Editing a minibinder against the BTB domain of mimivirus R154

The starting design is a helical minibinder of 94 residues, set against the BTB domain of the putative BTB/POZ domain and WD-repeat protein R154 from Acanthamoeba polyphaga mimivirus. All structures and binding outcomes here are computational estimates, and none has been measured.

Target sequence: SDLQLIVEDSNESIVLNVHRNILYFSCDFFKKLLIGQFSETNDKSIKIIVHNAKITSCVIKNFYGIDDKLPE

Starting design: SLKKLLIKQAKNLIELAEIVIDDLDDEEEEEEEEEEEEEEEADTIEELKKAIAKLAGKALEVLAMTSASSKTIKKKLKSILKQLKKIEKRIDKA

The predicted pose of the binder on its target:
């Protein structure tokens, strides 16, 4: 993986080890998030604040299910 | 097989959306309001795959709207859920 995605709500933070390219092409949410990361903001970790970290993490993992290469 | 995988992905996303809606919705939820649902009527497996990915992205956008009220979040998720159920049926036909 080349990116650590931290998914945080009011109760917990969940860390996902992911790939920029896979997320970028998976949906517009990540496309916009990763495009907004210009060269001056090349972070190796990105945090997103959400209403439900567990559910959000499950949605993100579903993008990897299509490839049978699920990160765990 | 590919059809089965897409149905499973749609069902998983539906289940996840329902969990969040139920958590937000203990106070008022009897009315289902019709939202805009002008998604393209896709019938090929590739088109249905793209539609699922689009709805998953919309769900992520909604889940990240931490400044929005629970009522707004619930409404948007219900609209996404409705569209996912339609796509699930279309996958069965494809």
């Amino acid at each position: 993986s080349d990116l650590q995605l931290i998914v945080e709500d009011s109760n917990e933070s969940i860390v996902l080890n992911v790939h920029r390219n896979i997320l970028y092409f998976s949906c517009d949410f990540f496309k916009k998030l990763l495009i907004g990361q210009f060269s001056e903001t090349n972070d190796k970790s990105i945090k997103i604040i959400v209403h439900n970290a567990k559910i959000t993490s499950c949605v993100i993992k579903n993008f990897y299910g299509i490839d049978d290469k699920l990160p765990e | 097989s590919l059809k089965k995988l897409l149905i499973k992905q749609a069902k998983n996303l539906i289940e996840l959306a329902e969990i969040v809606i139920d958590d937000l919705d203990d106070e008022e939820e009897e009315e289902e309001e019709e939202e805009e649902e002008e998604e393209e009527e896709a019938d090929t497996i590739e088109e249905l795959k793209k539609a699922i990915a689009k709805l998953a992205g919309k769900a992520l956008e909604v889940l990240a709207m931490t400044s929005a009220s629970s009522k707004t979040i619930k409404k948007k998720l219900k609209s996404i859920l409705k569209q996912l159920k339609k796509i699930e049926k279309r996958i069965d036909k494809a």

Binder helix 1 lays Leu13, Leu16, Ile19 and Val20 along a helical patch formed by target Ile55, Cys58 and Val59, while its Gln9 hydrogen-bonds to the backbone of target Asn62. On binder helix 2, Leu60 nestles among target Phe29, Phe30, Val59 and Phe63, flanked by its own Ala56 and Ala64. Binder Leu63 and Met65 hydrogen-bond through their backbones to target His51. Beyond them, binder Thr66 rests against target Ile49 and Val50, and Ile73 of binder helix 3 leans on target His51. Each trial edits the best binder so far, called the parent.

Trial 1. K49H, L60V and A64E all fall in helix 2, where Lys49 has no lasting contact, Leu60 sits in the target's phenylalanine cluster and Ala64 touches target Phe29. Introduced into the parent, they produce a loss in predicted binding. Val60 keeps only target Phe29, Glu64 meets target Phe29 and Ile48, and His49 grazes target Phe25. Valine probably underfills the hydrophobic site, though its effect cannot be separated from the other edits.

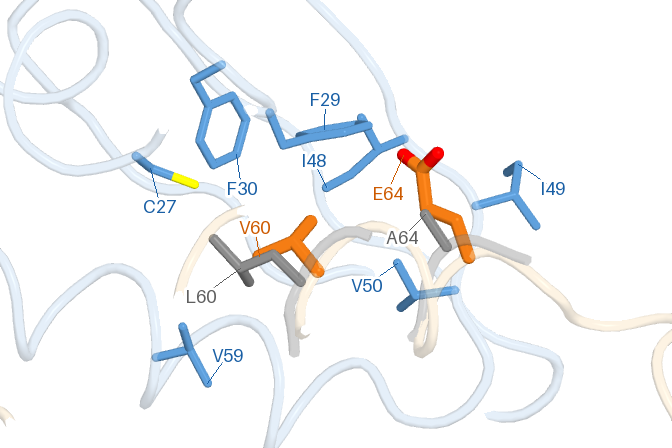
L60V and A64E near target Phe29, Phe30, Ile48 and Val59, with old side chains gray, new ones orange and target residues blue. The close-ups each come from a single predicted structure, whose polar contacts are dashed; a bond that most other predictions lack is treated as absent in the text.

Trial 2. A64W puts an indole in place of the methyl group that touches target Phe29. Predicted binding goes down. Trp64 reaches target Leu33 and Ile48 as well as Phe29, so the trouble is not a shortage of contacts. Accommodating so large a ring may disturb the way the end of helix 2 sits.

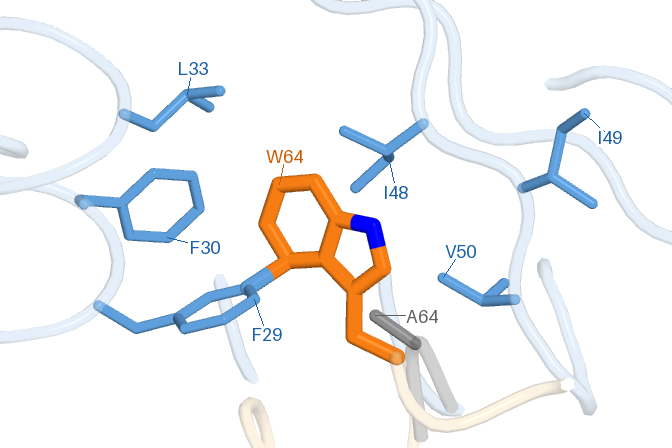
A64W with target Phe29, Leu33 and Ile48.

Trial 3. A59F enlarges a helix 2 residue that makes no consistent contact with the target. When it is introduced, predicted binding improves, and this design becomes the parent. Binder Phe59 now lies against target Val59, which binder Leu13, Leu16 and Leu60 already touch. The ring likely fills out that hydrophobic cluster across a gap that alanine cannot span.

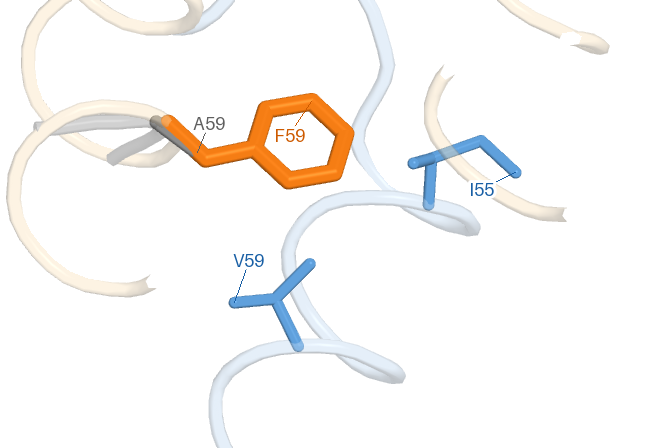
A59F with target Ile55 and Val59.

Trial 4. Q9Y, V20L and L60W replace residues that meet target Asn62, Ile55 and the phenylalanine cluster, respectively. Together they produce a large loss in predicted binding. Tyr9 contacts target Asn62, Phe63 and Ile66 but gives up the hydrogen bond, and Leu20 stays on target Ile55. Trp60 picks up target Val7, Cys27, Thr56 and Ile60 while leaving Val59 and Phe63. An oversized residue at the center of the interface is a plausible cause, although no edit is isolated.

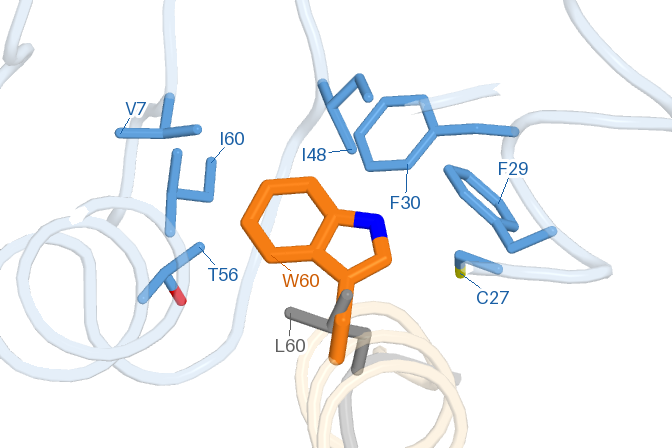
L60W with target Val7, Cys27, Phe29, Phe30, Thr56 and Ile60.

Trial 5. L6Y, I19N and A64L alter a glancing contact with target Ile66 and firmer ones with target Ile55 and Phe29. Computed binding stays about where it was, and the parent is kept. Tyr6 has no stable partner and Asn19 only brushes target Ile55, whereas Leu64 spreads over target Phe29, Ile48 and Val50. Gains and losses may cancel, or each may simply be small.

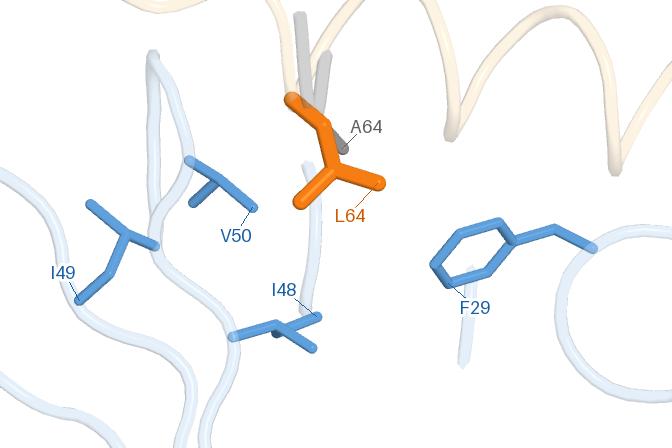
A64L with target Phe29, Ile48 and Val50.

Trial 6. L5I, L16M and I73D change the residues resting on target Ile66, the Ile55 patch and His51, respectively. When they enter the parent, predicted binding is weakened. Met16 keeps the leucine's partners, but Ile5 merely skims target Gly65, Asp73 leaves target His51, and binder Thr66 loses target Val50. Thinner packing at both ends of the interface seems the likeliest reason.

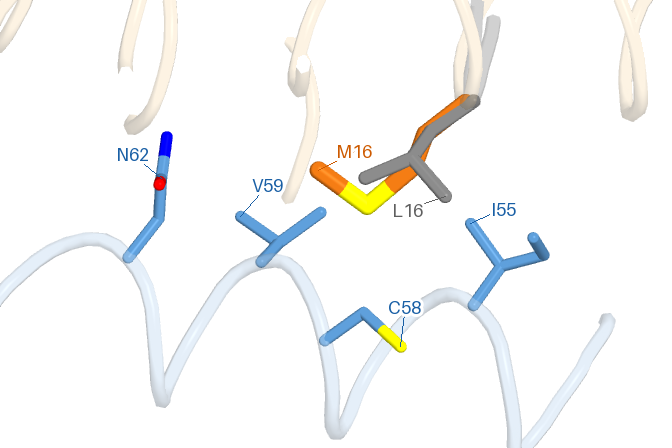
L16M with target Ile55, Cys58 and Val59.

Trial 7. A64F substitutes a phenyl-bearing side chain for the alanine beside target Phe29. In the parent, it produces a loss in modelled binding. Phe64 touches target Phe29 and Ile48, yet, as with tryptophan, the added surface does not pay. These two single edits suggest that a rigid aromatic ring fits poorly here.

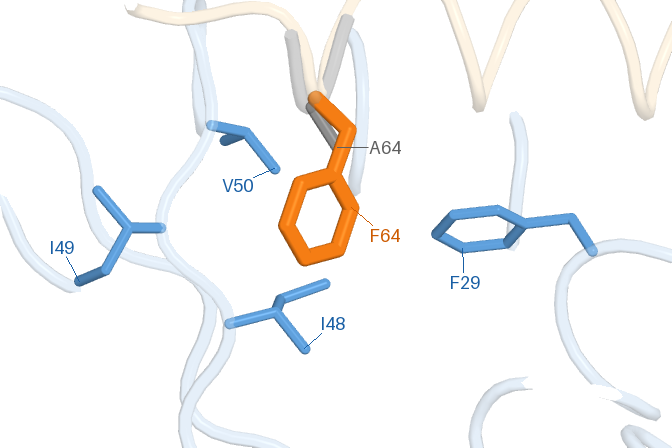
A64F with target Phe29 and Ile48.

Trial 8. F59R exchanges the ring lying on target Val59 for a long, positively charged side chain. Predicted binding drops sharply. The binder can no longer be placed reliably, so there are no new contacts to interpret. Presumably the edit both removes useful packing and pushes a charge against a nonpolar surface.

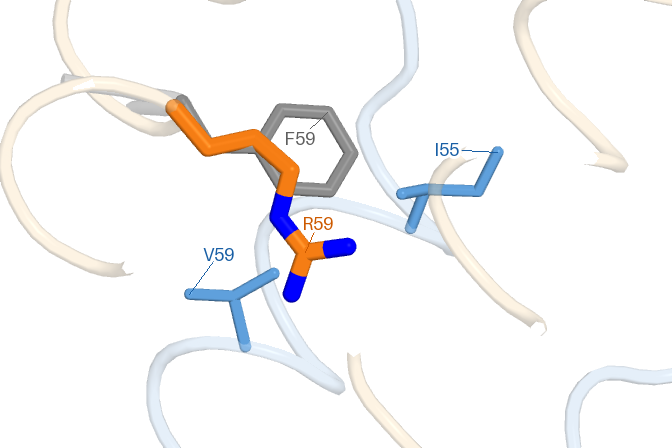
F59R with target Ile55 and Val59.

Trial 9. D23E lengthens a helix 1 aspartate that only just reaches target Asn52. When it is introduced, predicted binding is essentially unchanged, and the edit is not kept. Glu23 does hydrogen-bond to target Asn52, but a bond at the rim probably gains little over those both groups could make with water.

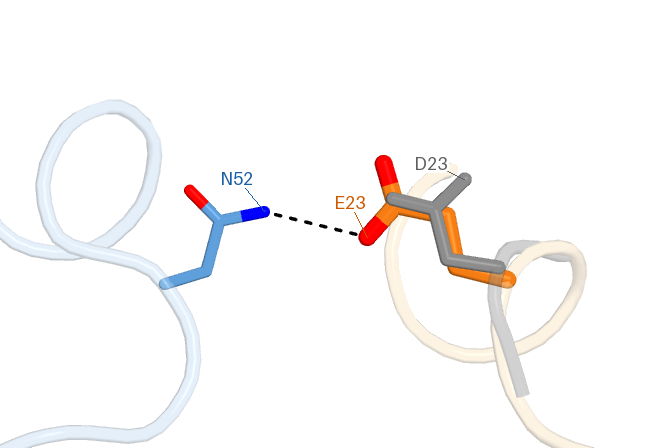
D23E with target Asn52.

Trial 10. Q9R replaces the glutamine that lies against target Asn62 and bonds to its backbone. It produces no net change in computed binding, so the parent stands. Arg9 preserves both interactions, and binder Asn12 gains a hydrogen bond to target Asn62. Either long polar side chain appears able to do this job.

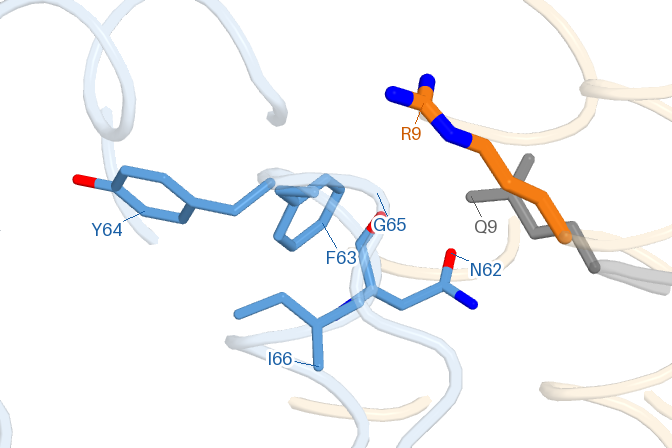
Q9R with target Asn62, Phe63 and Ile66.

Trial 11. L24V shortens a residue in the loop after helix 1 that has no regular partner on the target. Predicted binding stays put, as does the parent. Val24 is equally uninvolved, consistent with a position outside the interface.

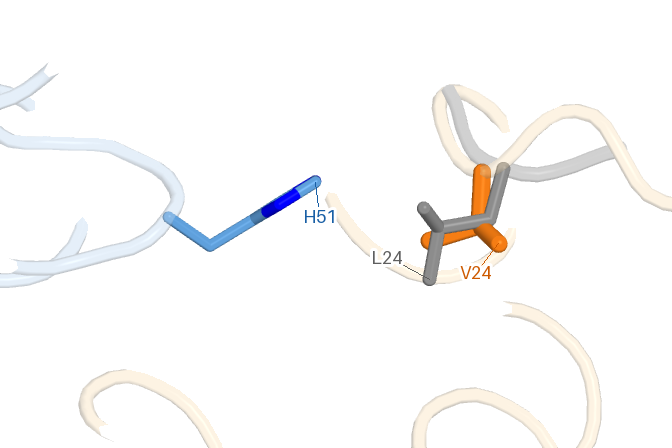
L24V with target His51.

Trial 12. L16Y, D23N and A64G change the leucine on target Ile55, Cys58 and Val59, the aspartate near target Asn52 and the alanine on target Phe29. With these introduced, modelled binding is left much the same, and none is retained. Tyr16 holds target Cys58 and Val59 but not Ile55, Asn23 still grazes target Asn52, and Gly64 trades target Phe29 for faint contact with Ile49 and Val50. A new hydrogen bond from binder Asn12 to target Asn62 may offset the lost packing.

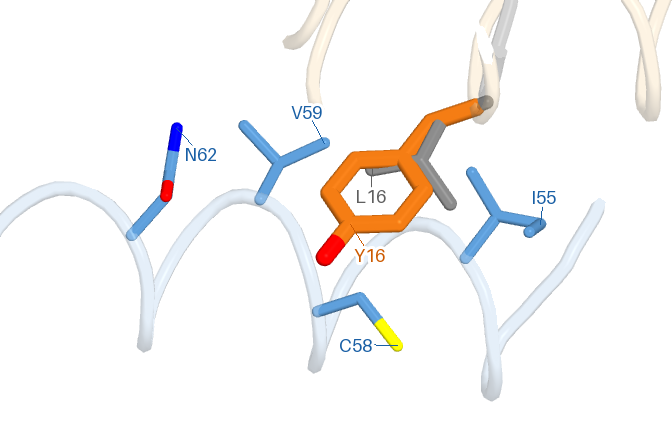
L16Y with target Ile55, Cys58 and Val59.

Trial 13. Q9K, A56M and K86R affect the glutamine bonded to target Asn62, the alanine on target Phe63 and a helix 3 lysine without a target partner. They produce no net change in predicted binding and are set aside. Lys9 lies along target Asn62 and Ile66 without the hydrogen bond, Met56 remains on target Phe63, and Arg86 stays free. The bond thus looks dispensable, at least in this combination.

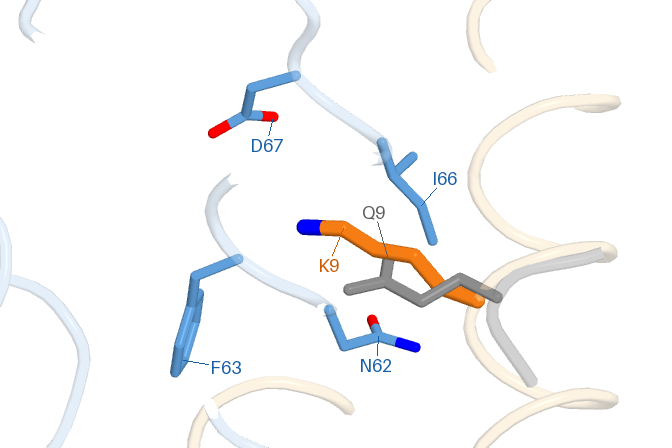
Q9K with target Asn62 and Ile66.

Trial 14. A56L, F59W and I73L swap the side chains against target Phe63, Val59 and His51, respectively. Predicted binding falls steeply. Each new residue keeps its predecessor's partner, but binder Leu16 loses target Val59. The larger Trp59 may crowd that leucine aside, although the contacts hardly explain so large a drop and the other edits could share the blame.

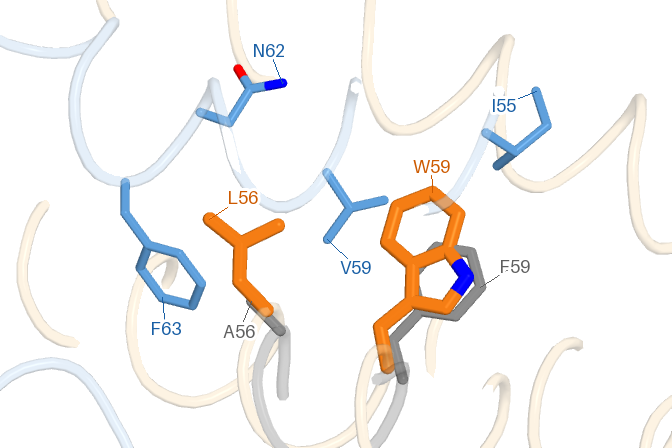
A56L and F59W with target Ile55, Val59 and Phe63.

Trial 15. L63R replaces the leucine whose side chain rests on target Thr56 and whose backbone pairs with that of target His51. When it is introduced, predicted binding is greatly weakened. No trustworthy arrangement of the complex emerges. A charged group probably cannot be buried where the leucine sits, and making room for it could also break the backbone bond.

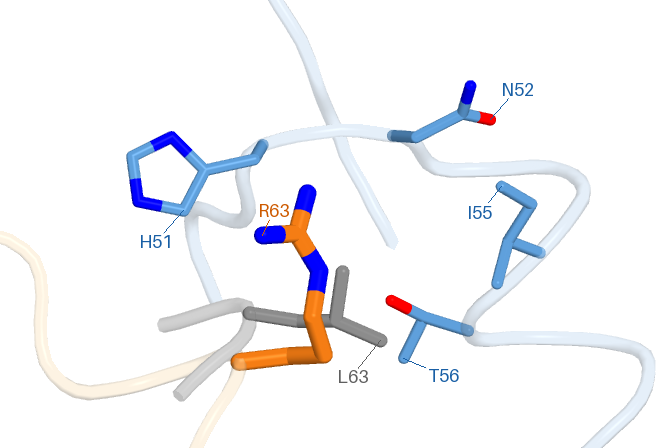
L63R with target His51 and Thr56.

Trial 16. K50R, A64T and I73Y change a helix 2 lysine with no persistent contact, the alanine on target Phe29 and the isoleucine on target His51. Introduced into the parent, they produce a gain in predicted binding, and all three are carried forward. The partners are unchanged: Thr64 meets target Phe29, Tyr73 meets target His51, and Arg50 has none. Tyrosine may offer the histidine a broader face, and threonine may fit more snugly than alanine, but the contacts do not show which edit matters.

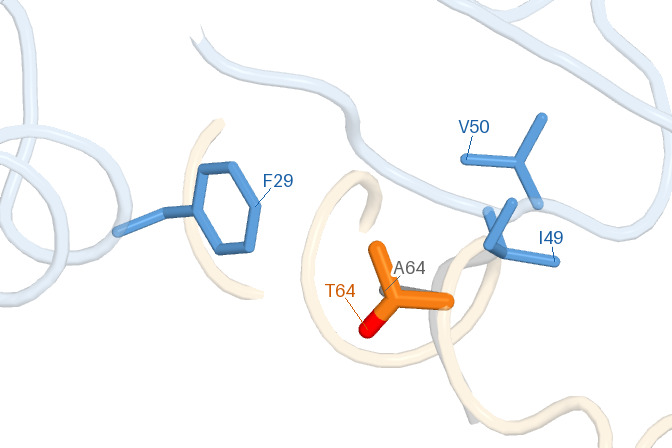
A64T with target Phe29, Ile49 and Val50.

Trial 17. Q9R, D23E and G57S alter the glutamine bonded to target Asn62, the aspartate near target Asn52 and a glycine that brushes target Cys27 and Phe29. Computed binding holds level, and the parent stays. Arg9 adds a further hydrogen bond to target Asn62, Glu23 bonds to target Asn52, and Ser57 bonds to the backbone of target Asp28 and Phe29. The cost of stripping water from these groups may consume what the bonds provide.

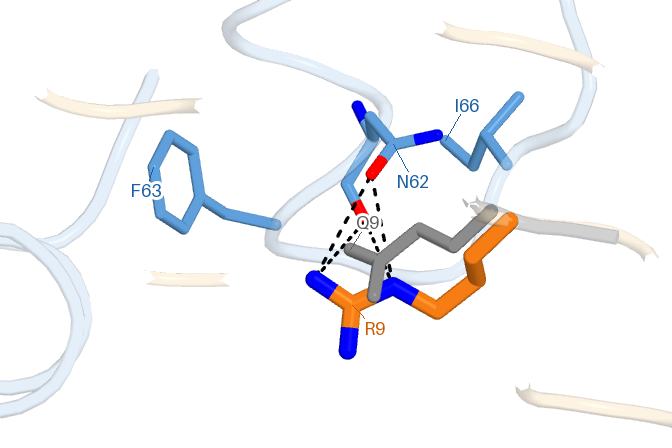
Q9R with target Asn62, Phe63 and Ile66.

Trial 18. A56M, this time alone, extends the alanine that touches target Phe63. When it is introduced, predicted binding is left essentially unchanged, and the edit is not adopted. Met56 reaches target Asn62 as well as Phe63, while the backbone of binder Gln9 loses its bond to target Asn62. There seems to be room for a flexible side chain here, but little reward.

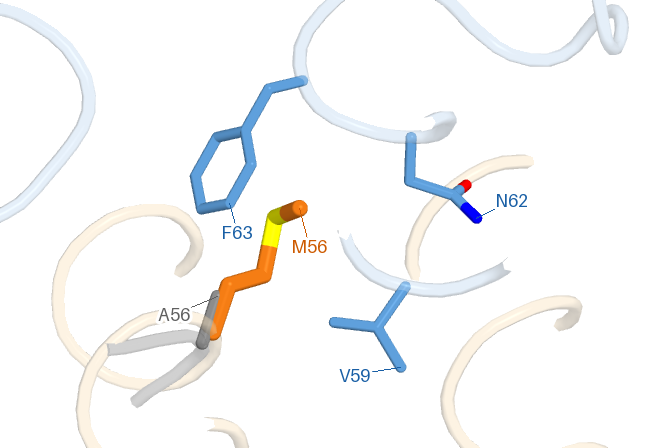
A56M with target Asn62 and Phe63.

The best design overall comes from trial 16 and carries K50R, A59F, A64T and I73Y. Its predicted binding is far better than that of the starting design, and its interface is modelled with confidence.

Final design: SLKKLLIKQAKNLIELAEIVIDDLDDEEEEEEEEEEEEEEEADTIEELKRAIAKLAGKFLEVLTMTSASSKTYKKKLKSILKQLKKIEKRIDKA

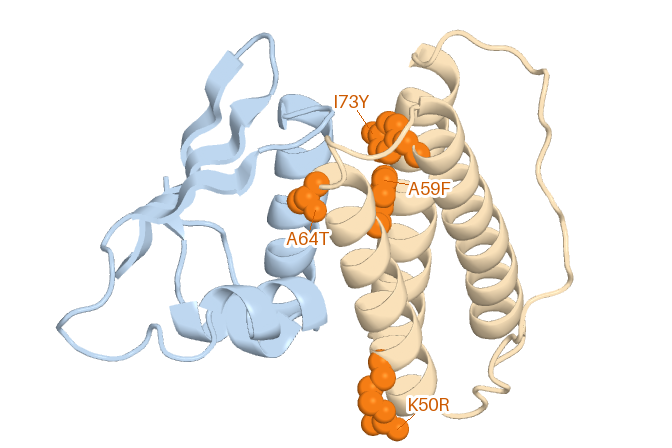
The final complex, with the target pale blue, the binder pale orange and side chains that differ from the start as orange spheres.

For this target, the predictions favor a closely fitted hydrophobic core over target Ile55, Val59 and the cluster of Phe29, Phe30 and Phe63. Binder Leu13, Leu16, Ile19 and Val20 supply one side, and binder Phe59, Leu60 and Leu63 the other. Phenylalanine at binder position 59 is the one gain traced to a single edit. Leucine is the safest choice at 60, since valine and tryptophan each appear only in losing combinations, as does tryptophan at 59. Arginine at 59 or 63 is strongly disfavored.

Around that core, the favored design keeps its backbone hydrogen bonds to target His51 and combines tyrosine at binder position 73 with a compact threonine at 64. Aromatic rings at 64 are best avoided, and aspartate at 73 gives up the histidine contact. Binder positions 9, 23 and 56 tolerate some variation, but extra hydrogen bonds to target Asn52 or Asn62 bring no clear predicted benefit. The predictions point instead to nonpolar side chains sized for the space available, with charge kept out of the core.